Mutating an antibody Fv against a small phage T4 protein

The most distinctive residue at this site was a loop phenylalanine, which the starting antibody surrounded with side chains from two heavy-chain loops. It belongs to the target, the uncharacterized 12.4 kDa protein in the nrdA-td intergenic region of Enterobacteria phage T4. Every structure and effect on binding described here was computed, not measured.

Target sequence: MTNYSSVGRLCRVVNKYKSDFDVNIHRGTFWGNYVGKDAGSREAAIELFKKDFIRRIKSGEITKAHLEPLRGMRLGCTCKPKPCHGDIIAHIVNRLFKDDFQVEDLCN

Starting Fv: VH: QVQLVQSGAEVKKPGASVKVSCKAFGYTSIFDGFHWVRQAPGQGLEWVGWIILADGRTKYAQKFQGRVTMTRDTSISTAYMELSRLRSDDTAVYYCARTFNNEVIDGFAVWGQGTMVTVSS VL: DIQMTQSPSSVSASVGDRVTIACRASQDIELKLNWYQQRPGKAPQLLIYAASRLQSGVPSRFSGSGSGTDFTLTINSLQPEDFATYYCQQSYGDAWTFGGGTKLEIK

This is the structural model for those sequences.
Amino acid sequence: MTNYSSVGRLCRVVNKYKSDFDVNIHRGTFWGNYVGKDAGSREAAIELFKKDFIRRIKSGEITKAHLEPLRGMRLGCTCKPKPCHGDIIAHIVNRLFKDDFQVEDLCN
Amino acid sequence: QVQLVQSGAEVKKPGASVKVSCKAFGYTSIFDGFHWVRQAPGQGLEWVGWIILADGRTKYAQKFQGRVTMTRDTSISTAYMELSRLRSDDTAVYYCARTFNNEVIDGFAVWGQGTMVTVSS
Amino acid sequence: DIQMTQSPSSVSASVGDRVTIACRASQDIELKLNWYQQRPGKAPQLLIYAASRLQSGVPSRFSGSGSGTDFTLTINSLQPEDFATYYCQQSYGDAWTFGGGTKLEIK
């Protein structure tokens, strides 16, 4: 069933144990946080993921075609309400599909 | 709806390599992993590894590290598993299996038909 | 890699019986536990995912429970087609390891 919520069509993160979701972002998928696996804290893991994710976008390893299907989607994680790497994905997706935003504008 | 079709049976000698293919038909996501699972005659299931079509990222079970190489061709929705330096205890049915990115399911809902690899002198 | 221990390794039962199979993980895997049925000569088939959710088309006589490290598969009122081998599998870690299997045989 399509979600017709008035919240808008922003990509966002939900807790997959507590709500329906559209896209799994755990390790075992393309969206997993592999660089942050052995980080010493949640914050460090997310920062490592952010840097690597932006690098992969700027290098073309991750393209707009890869990211476009995430527009408006609920990214499923087990972390919420705590911060997770999905927040980085959602933020970047929501920014990259604005008319005046360029990949070069991303900051590590 | 989704089907996984594997390459045919192989007979190999010890020391050789084997490469098994798995092609997906129907709806398929390049963002989910293609997994490989083997089963020796009369034995249980043994997870070998996964590859993600989108970027070629792999993970292998520790037992196979250094002997297995997984590759893919995204343009034909096909994953490959190559096992080198074969020995008789590598004789098994090799399955490919998949999850779906847009579902709650973390398990392997779709399996290939299996490829029998026989290693004998 | 996370180790999965299944018990018993085999069980004999009659049609109509209730059977419980246990699976234990070497670490907390949350709810990321799957169960498969494999009939002789066939590929495995997913029965249960996320510890307790039935895959589409699976009869309601199958149920799963547990979280963390201890999980069970229960089969109520066994049918002739249920005599098969059952595997648990975790999808929490990097390696998605299987339990050793439980062979369910007709008594």
């Amino acid at each position: 069933m399509t979600n017709y919520s008035s919240v808008g069509r922003l990509c966002r993160v939900v807790n997959k144990y507590k709500s329906d979701f559209d896209v799994n972002i755990h390790r075992g998928t393309f969206w997993g946080n592999y660089v942050g696996k052995d980080a010493g804290s949640r914050e460090a893991a997310i920062e490592l993921f952010k840097k690597d994710f932006i690098r992969r976008i700027k290098s073309g390893e991750i393209t707009k075609a890869h990211l476009e299907p995430l527009r408006g989607m609920r990214l499923g994680c087990t972390c919420k309400p705590k911060p997770c790497h999905g927040d980085i994905i959602a933020h970047i997706v929501n920014r990259l599909f604005k008319d005046d935003f360029q990949v070069e504008d991303l900051c590590n | 709806q989704v089907q996984l079709v594997q390459s045919g049976a192989e007979v190999k000698k010890p020391g050789a390599s084997v490469k098994v293919s798995c092609k997906a038909f129907g709806y398929t996501s390049i963002f989910d992993g293609f997994h490989w699972v083997r089963q020796a005659p009369g034995q249980g299931l043994e997870w070998v590894g996964w590859i993600i079509l989108a970027d070629g990222r792999t993970k292998y079970a520790q037992k196979f590290q250094g002997r297995v190489t997984m590759t893919r061709d995204t343009s034909i929705s096909t994953a490959y598993m190559e096992l080198s330096r074969l020995r008789s205890d590598d004789t098994a049915v090799y399955y490919c299996a998949r999850t779906f990115n847009n579902e709650v399911i973390d398990g392997f809902a779709v399996w290939g038909q299996g490829t029998m690899v026989t290693v004998s002198s | 890699d996370i180790q999965m221990t299944q018990s018993p390794s085999s069980v004999s039962a009659s049609v109509g019986d209730r059977v419980t199979i246990a699976c234990r993980a070497s670490q907390d895997i949350e709810l990321k536990l799957n169960w498969y049925q494999q009939r002789p000569g066939k590929a495995p088939q997913l029965l249960i995912y996320a510890a307790s959710r039935l895959q589409s088309g699976v009869p309601s006589r199958f149920s799963g429970s547990g979280s963390g490290t201890d999980f069970t598969l229960t089969i109520n009122s066994l049918q002739p087609e249920d005599f098969a081998t059952y595997y648990c599998q975790q999808s929490y870690g990097d390696a998605w390891t299987f339990g050793g299997g439980t062979k369910l045989e007709i008594k």

Binder residues are marked HC (heavy chain) or LC (light chain), and unmarked residues are the target's. Numbering is sequential along each chain and follows no antibody scheme. Each candidate was built on the best design so far, called the reference.

The first candidate changed HC Asn102 to Phe and HC Val104 to Glu in CDR-H3, where the originals only grazed target Asp22 and Phe21, respectively. The prediction was that the pair probably impaired binding, and the starting design remained the reference. HC Phe102 found little to rest on, while HC Glu104 lay against Phe21 but near Asp20. Repulsion between the two acids may have been the cost in this pose.

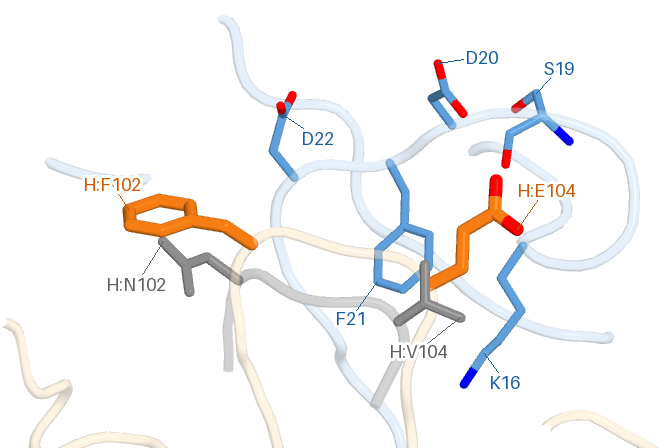
HC Val104 to Glu and HC Asn102 to Phe, with old side chains in gray, new ones in orange, and target residues including Asp20, Phe21 and Asp22 in blue. Only one of the repeated predictions is pictured each time, with dashes for its possible hydrogen bonds; the text goes by what most predictions agree on, which may be fewer bonds.

Next came HC Phe31 to Ser, HC Lys59 to Val and HC Asn102 to His. HC Phe31, in CDR-H1, had nestled against target Phe30, Trp31 and His66, whereas the other two only brushed Tyr34 and Asp22. With these mutations made, the Fv was expected to bind worse. HC Ser31 kept a backbone hydrogen bond to Phe30 but lost the packing, HC Val59 made no lasting contact, and HC His102 bonded to the Asp22 backbone. Removing a ring from an aromatic cluster was the likeliest cause, though it was never tested alone.

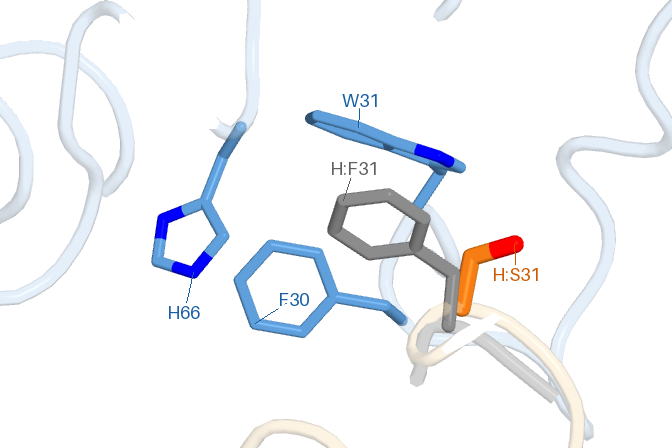
HC Phe31 to Ser beside target Phe30, Trp31 and His66.

LC Leu31 to Val and LC Asp94 to Lys replaced a CDR-L1 leucine resting on target Tyr17 and a CDR-L3 aspartate salt-bridged to Arg27 and Lys37. In this binder they amounted to a roughly neutral change in predicted binding and were not kept. The shorter valine scarcely reached Tyr17, and LC Lys94 paired with Asp38. This patch offers both charges, which may explain why the reversal was tolerated.

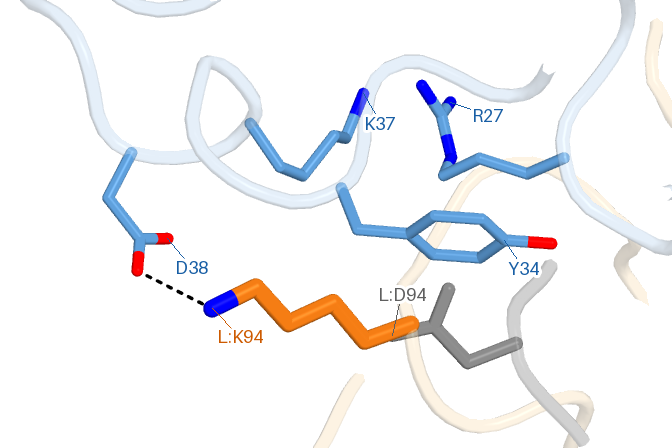
LC Asp94 to Lys with target Arg27, Tyr34, Lys37 and Asp38.

HC Asn101 to Ala removed a CDR-H3 amide that hydrogen-bonded to the backbone of target Asn24. Introduced into the reference, it produced a loss in modelled binding. The alanine made a backbone-to-backbone bond with Asn24 and leaned on Thr29, but apparently neither made up for the polar side chain.

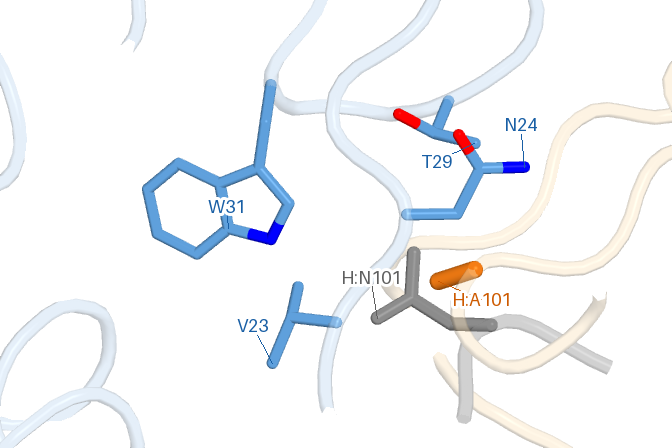
HC Asn101 to Ala with target Val23, Asn24, Thr29 and Trp31.

Another CDR-H3 candidate combined HC Thr99 to Val, HC Glu103 to Asp and HC Val104 to Glu. The threonine had no stable partner, and the other two skimmed target Phe21. Set against the reference, its computed binding was about the same, so it was dropped. HC Val99 met Gly28, HC Asp103 hydrogen-bonded with Asn24, and HC Glu104 did so with Lys16 and Tyr17. The cost of pulling acidic groups out of water may have offset these contacts.

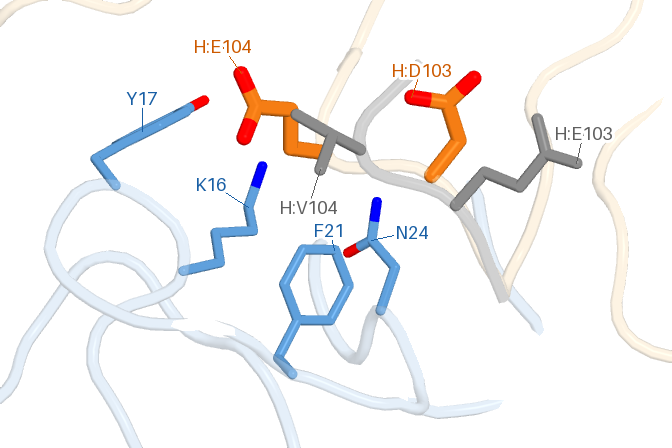
HC Val104 to Glu and HC Glu103 to Asp near target Lys16, Tyr17, Phe21 and Asn24.

HC Asn101 to Ala was then paired with LC Lys32 to Glu. The asparagine had bonded to target Asn24, and the CDR-L1 lysine to His26 while sitting near the like-charged Lys16. Together the mutations were predicted to impair binding. LC Glu32 still bonded to His26 but formed no bridge to Lys16, and the alanine behaved as before. The missing amide could have accounted for the loss.

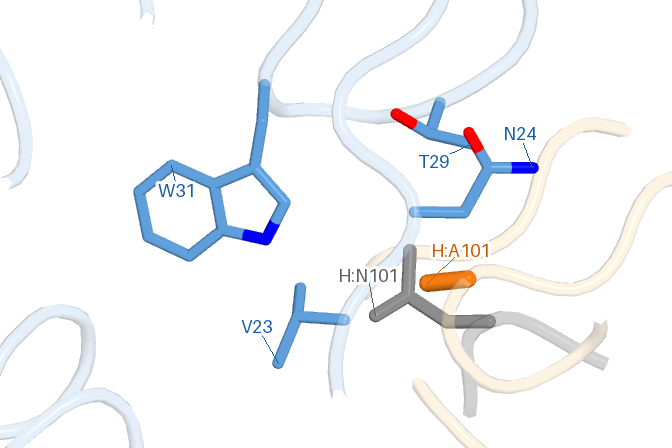
HC Asn101 to Ala among target Val23, Asn24, Thr29 and Trp31.

HC Asp32 to Leu altered a CDR-H1 residue at the fringe of target Gly28 and Thr29. With it, the Fv was expected to bind about equally well, and the reference stood. The leucine stayed just as peripheral, presumably burying too little surface to matter.

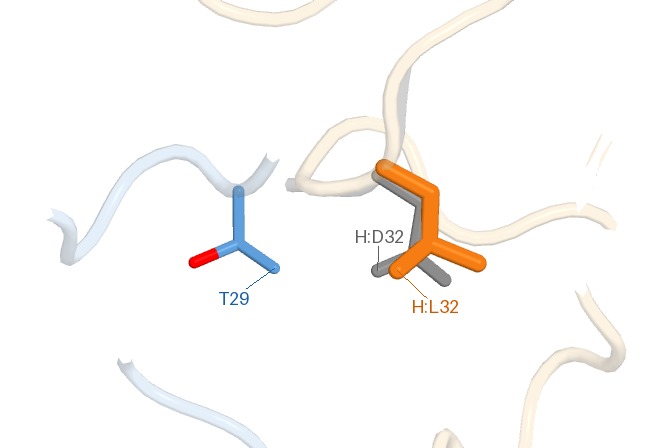
HC Asp32 to Leu beside target Thr29.

HC Asn102 to Phe was tried alone, replacing a residue in slight contact with target Asp22. It was a neutral change for predicted binding and was left behind. The ring only grazed Phe21 and Asp22. That pointed to HC Glu104, or the combination, as the source of the first candidate's probable loss.

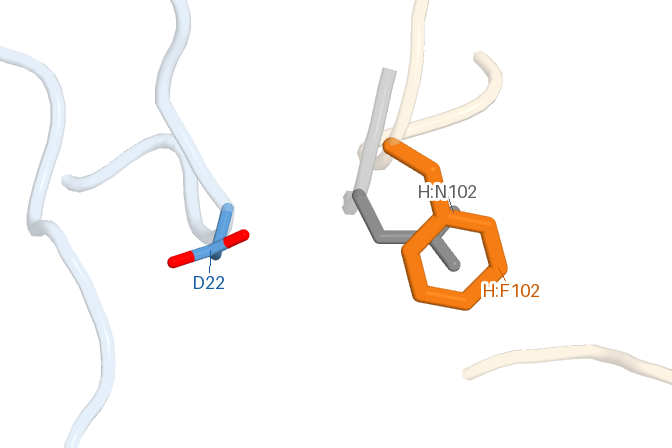
HC Asn102 to Phe beside target Asp22.

The next candidate carried LC Lys32 to Glu, LC Ser91 to Glu and LC Tyr92 to Asp. The lysine had bonded to target His26 near Lys16, while in CDR-L3 the serine had no regular contact and the tyrosine brushed Arg27. The set produced a slight gain in modelled binding and became the reference. LC Glu32 and LC Glu91 both salt-bridged Lys16, the former also engaging Tyr17, and LC Asp92 made a backbone hydrogen bond with Arg27. Acids plausibly suited this basic patch, but no single mutation could be credited.

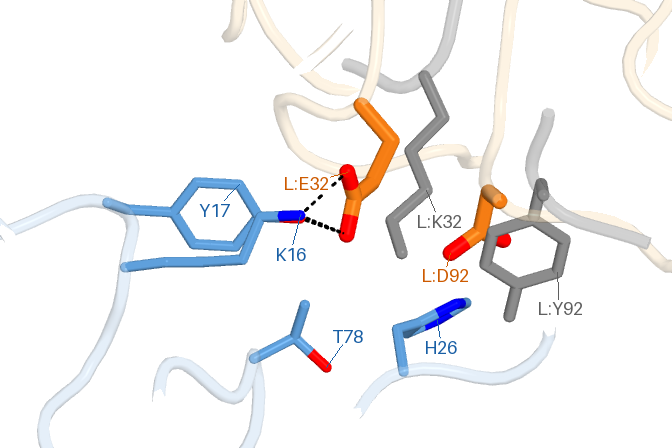
LC Lys32 to Glu and LC Tyr92 to Asp with target Lys16, Tyr17, His26 and Thr78.

HC Thr99 to Tyr enlarged a CDR-H3 residue that had no lasting target contact. Compared with the new reference, this variant's predicted binding was inferior. The tyrosine hydrogen-bonded to Asn24 and pressed against His26, Gly28 and Thr29. Meanwhile HC Trp50 lost Gly28, HC Asp106 lost its bond to Asn24, and LC Glu32 lost its bridge to Lys16. The bulky ring seems to have made room at its neighbours' expense.

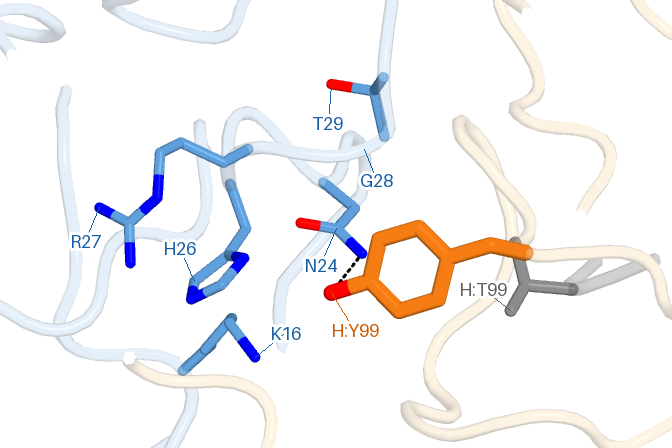
HC Thr99 to Tyr with target residues including Asn24, His26, Gly28 and Thr29.

HC Trp50 to Ser, HC Val104 to Lys and LC Asp92 to Trp came together. The CDR-H2 tryptophan had covered target Gly28 and Tyr34, the valine by now rested on Asp20 and Phe21, and the aspartate bonded with Arg27. The combination was computed to impair binding. HC Lys104 bridged to Asp20 and LC Trp92 made backbone bonds with Arg27 and Lys37, but HC Ser50 fell out of contact. Losing the broad indole was a reasonable suspect, although the HC Asp106 bond to Asn24 and the LC Glu32 bridge also vanished again.

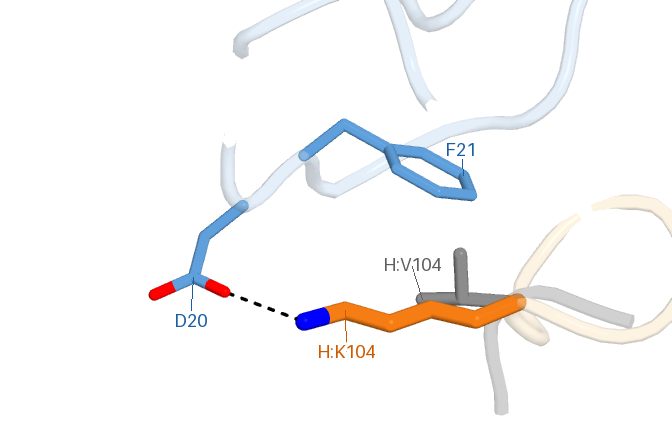
HC Val104 to Lys near target Asp20 and Phe21, with the old binder laid onto the new pose.

HC Thr28 to Ile, in CDR-H1, and HC Glu103 to Ser changed two residues without steady target contacts in the reference. With both made, the Fv was predicted to bind better, and they were carried forward. HC Ile28 stayed off the target, while HC Ser103 settled against Phe21 with a backbone-to-backbone hydrogen bond, and HC Asp55 gained a bridge to Arg56. A small neutral residue may fit more easily beside Asp20 and Asp22, though the two mutations were never separated.

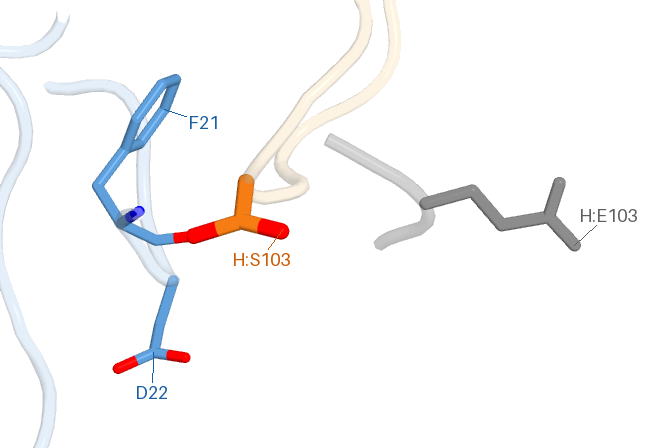
HC Glu103 to Ser near target Phe21 and Asp22, with the old binder laid onto the new pose.

LC Glu32 to Lys restored the original residue in place of an acid that bridged target Lys16 and hydrogen-bonded to Tyr17. In this background it was an improvement for predicted binding and became the reference. The lysine only skirted Tyr17, His26 and Thr78, while HC Asn101 gained a backbone-to-backbone bond with Asn24. The local contacts did not explain the gain. Perhaps, with LC Glu91 and LC Asp92 present, another acid had been one too many.

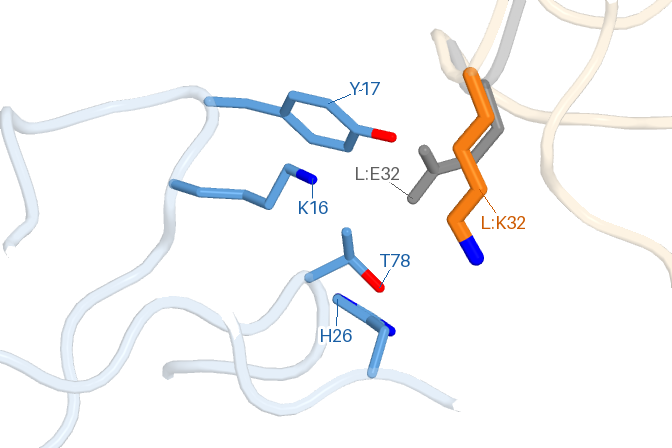
LC Glu32 to Lys with target Lys16, Tyr17, His26 and Thr78.

HC Ala54 to Leu, HC Val104 to Ser and LC Leu31 to Lys followed. The CDR-H2 alanine had sat against target Phe30, the valine grazed Phe21, and the leucine lay on Tyr17. They produced no net change in modelled binding and were not retained. HC Leu54 reached His66 as well, HC Ser104 hydrogen-bonded to Asp20 and Phe21, and LC Lys31 held on to Tyr17. HC Asn101, however, lost its bonds to Asn24, which may have cancelled the additions.

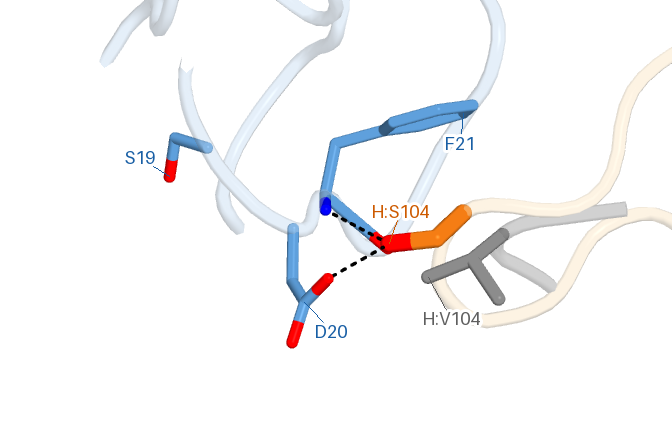
HC Val104 to Ser with target Ser19, Asp20 and Phe21.

HC Ala54 to Leu was also combined with HC Asn101 to Ala, at positions contacting target Phe30 and Asn24, respectively. Against the reference, the computed binding came out inferior. The leucine again added His66, and HC Ala101 touched Thr29 and kept the main-chain bond to Asn24 without the side-chain one. This was consistent with the loss seen when that amide alone was removed.

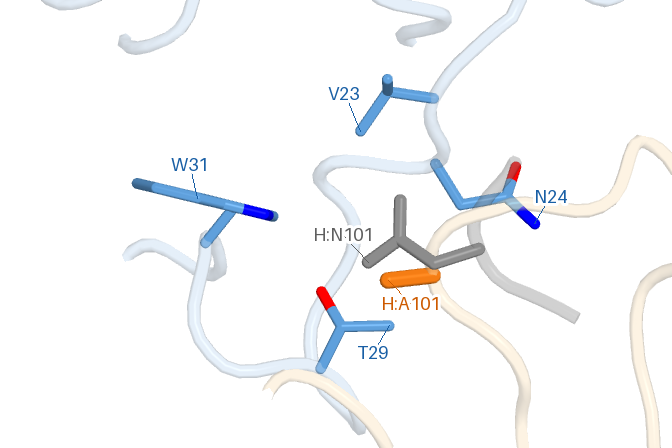
HC Asn101 to Ala alongside target Val23, Asn24, Thr29 and Trp31.

Another candidate made HC Gly33 to Ser, HC Arg57 to Phe and LC Lys32 to His. The glycine had brushed target Gly28, the arginine lay on Tyr34 near the like-charged Arg56, and the lysine skirted Tyr17, His26 and Thr78. The set hardly moved predicted binding, so the reference stayed. HC Ser33 bonded to the Gly28 backbone, HC Phe57 kept Tyr34, and LC His32 hydrogen-bonded to Tyr17 and His26. As a possible offset, HC Asn101 lost its main-chain bond to Asn24.

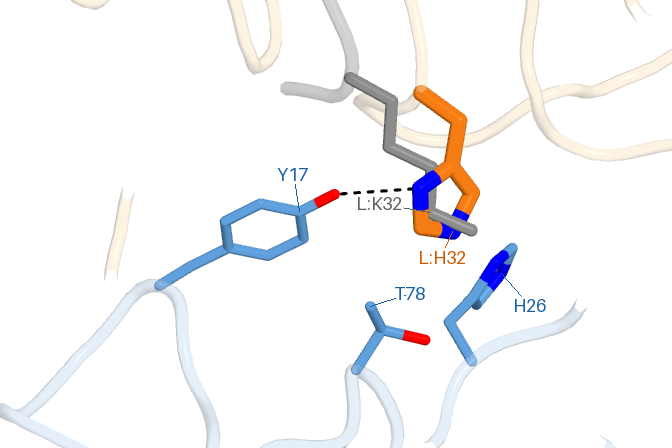
LC Lys32 to His with target Tyr17, His26 and Thr78.

HC Ala54 to Leu, next to target Phe30, was paired with HC Asp106 to Gly, which replaced a CDR-H3 acid that bridged Lys16 and hydrogen-bonded to Asn24. With these in place, the Fv was expected to bind worse. The leucine reached His66 as before, but the glycine held nothing, and HC Asn101 lost its bonds to Asn24. The missing carboxylate, perhaps with a looser loop, was the more likely cause, though it was not isolated.

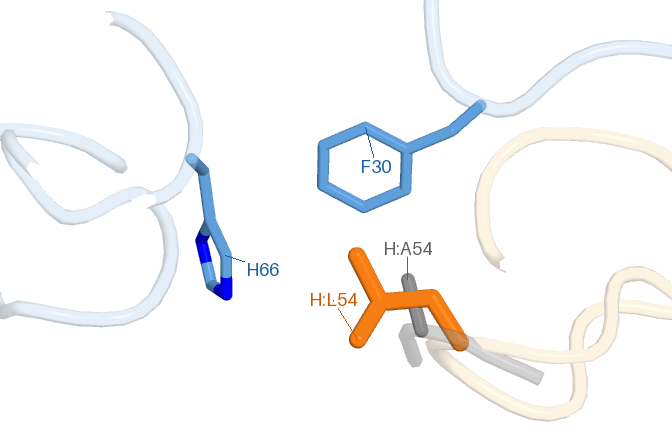
HC Ala54 to Leu with target Phe30 and His66.

The best design overall was the reference obtained by restoring LC Lys32. It differed from the start by HC Thr28 to Ile, HC Glu103 to Ser, LC Ser91 to Glu and LC Tyr92 to Asp. Its predicted binding was far better than the starting Fv's, with moderate confidence in the modelled interface.

Final Fv: VH: QVQLVQSGAEVKKPGASVKVSCKAFGYISIFDGFHWVRQAPGQGLEWVGWIILADGRTKYAQKFQGRVTMTRDTSISTAYMELSRLRSDDTAVYYCARTFNNSVIDGFAVWGQGTMVTVSS VL: DIQMTQSPSSVSASVGDRVTIACRASQDIELKLNWYQQRPGKAPQLLIYAASRLQSGVPSRFSGSGSGTDFTLTINSLQPEDFATYYCQQEDGDAWTFGGGTKLEIK

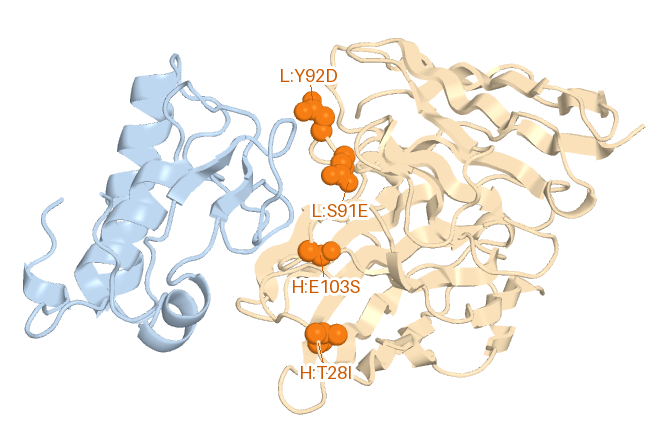
The whole final complex, with the target in pale blue, the binder in pale orange and side chains that differ from the start as orange spheres.

For this target, the predictions favored large aromatics at HC 31, against Phe30, Trp31 and His66, and at HC 50, over Gly28 and Tyr34, although both were changed only in combinations. HC Ile52, HC Ala54 and HC Asp55 completed the enclosure of Phe30. Asn24 called for polar partners, most clearly HC Asn101 and probably HC Asp106, which also bridged Lys16. The favored combinations included a small neutral residue at HC 103, with HC Ile28, and acids at LC 91 and LC 92. Once those were present, LC 32 did better as lysine than as glutamate. LC Leu31 on Tyr17 and LC Asp94 against Arg27 and Lys37 appeared more forgiving.

The predictions argued against trimming those aromatic and polar anchors, putting a ring as large as tyrosine at HC 99, or, less certainly, placing an acid beside Asp20. Extra contacts brought no predicted gain in candidates that also gave up existing bonds to Asn24.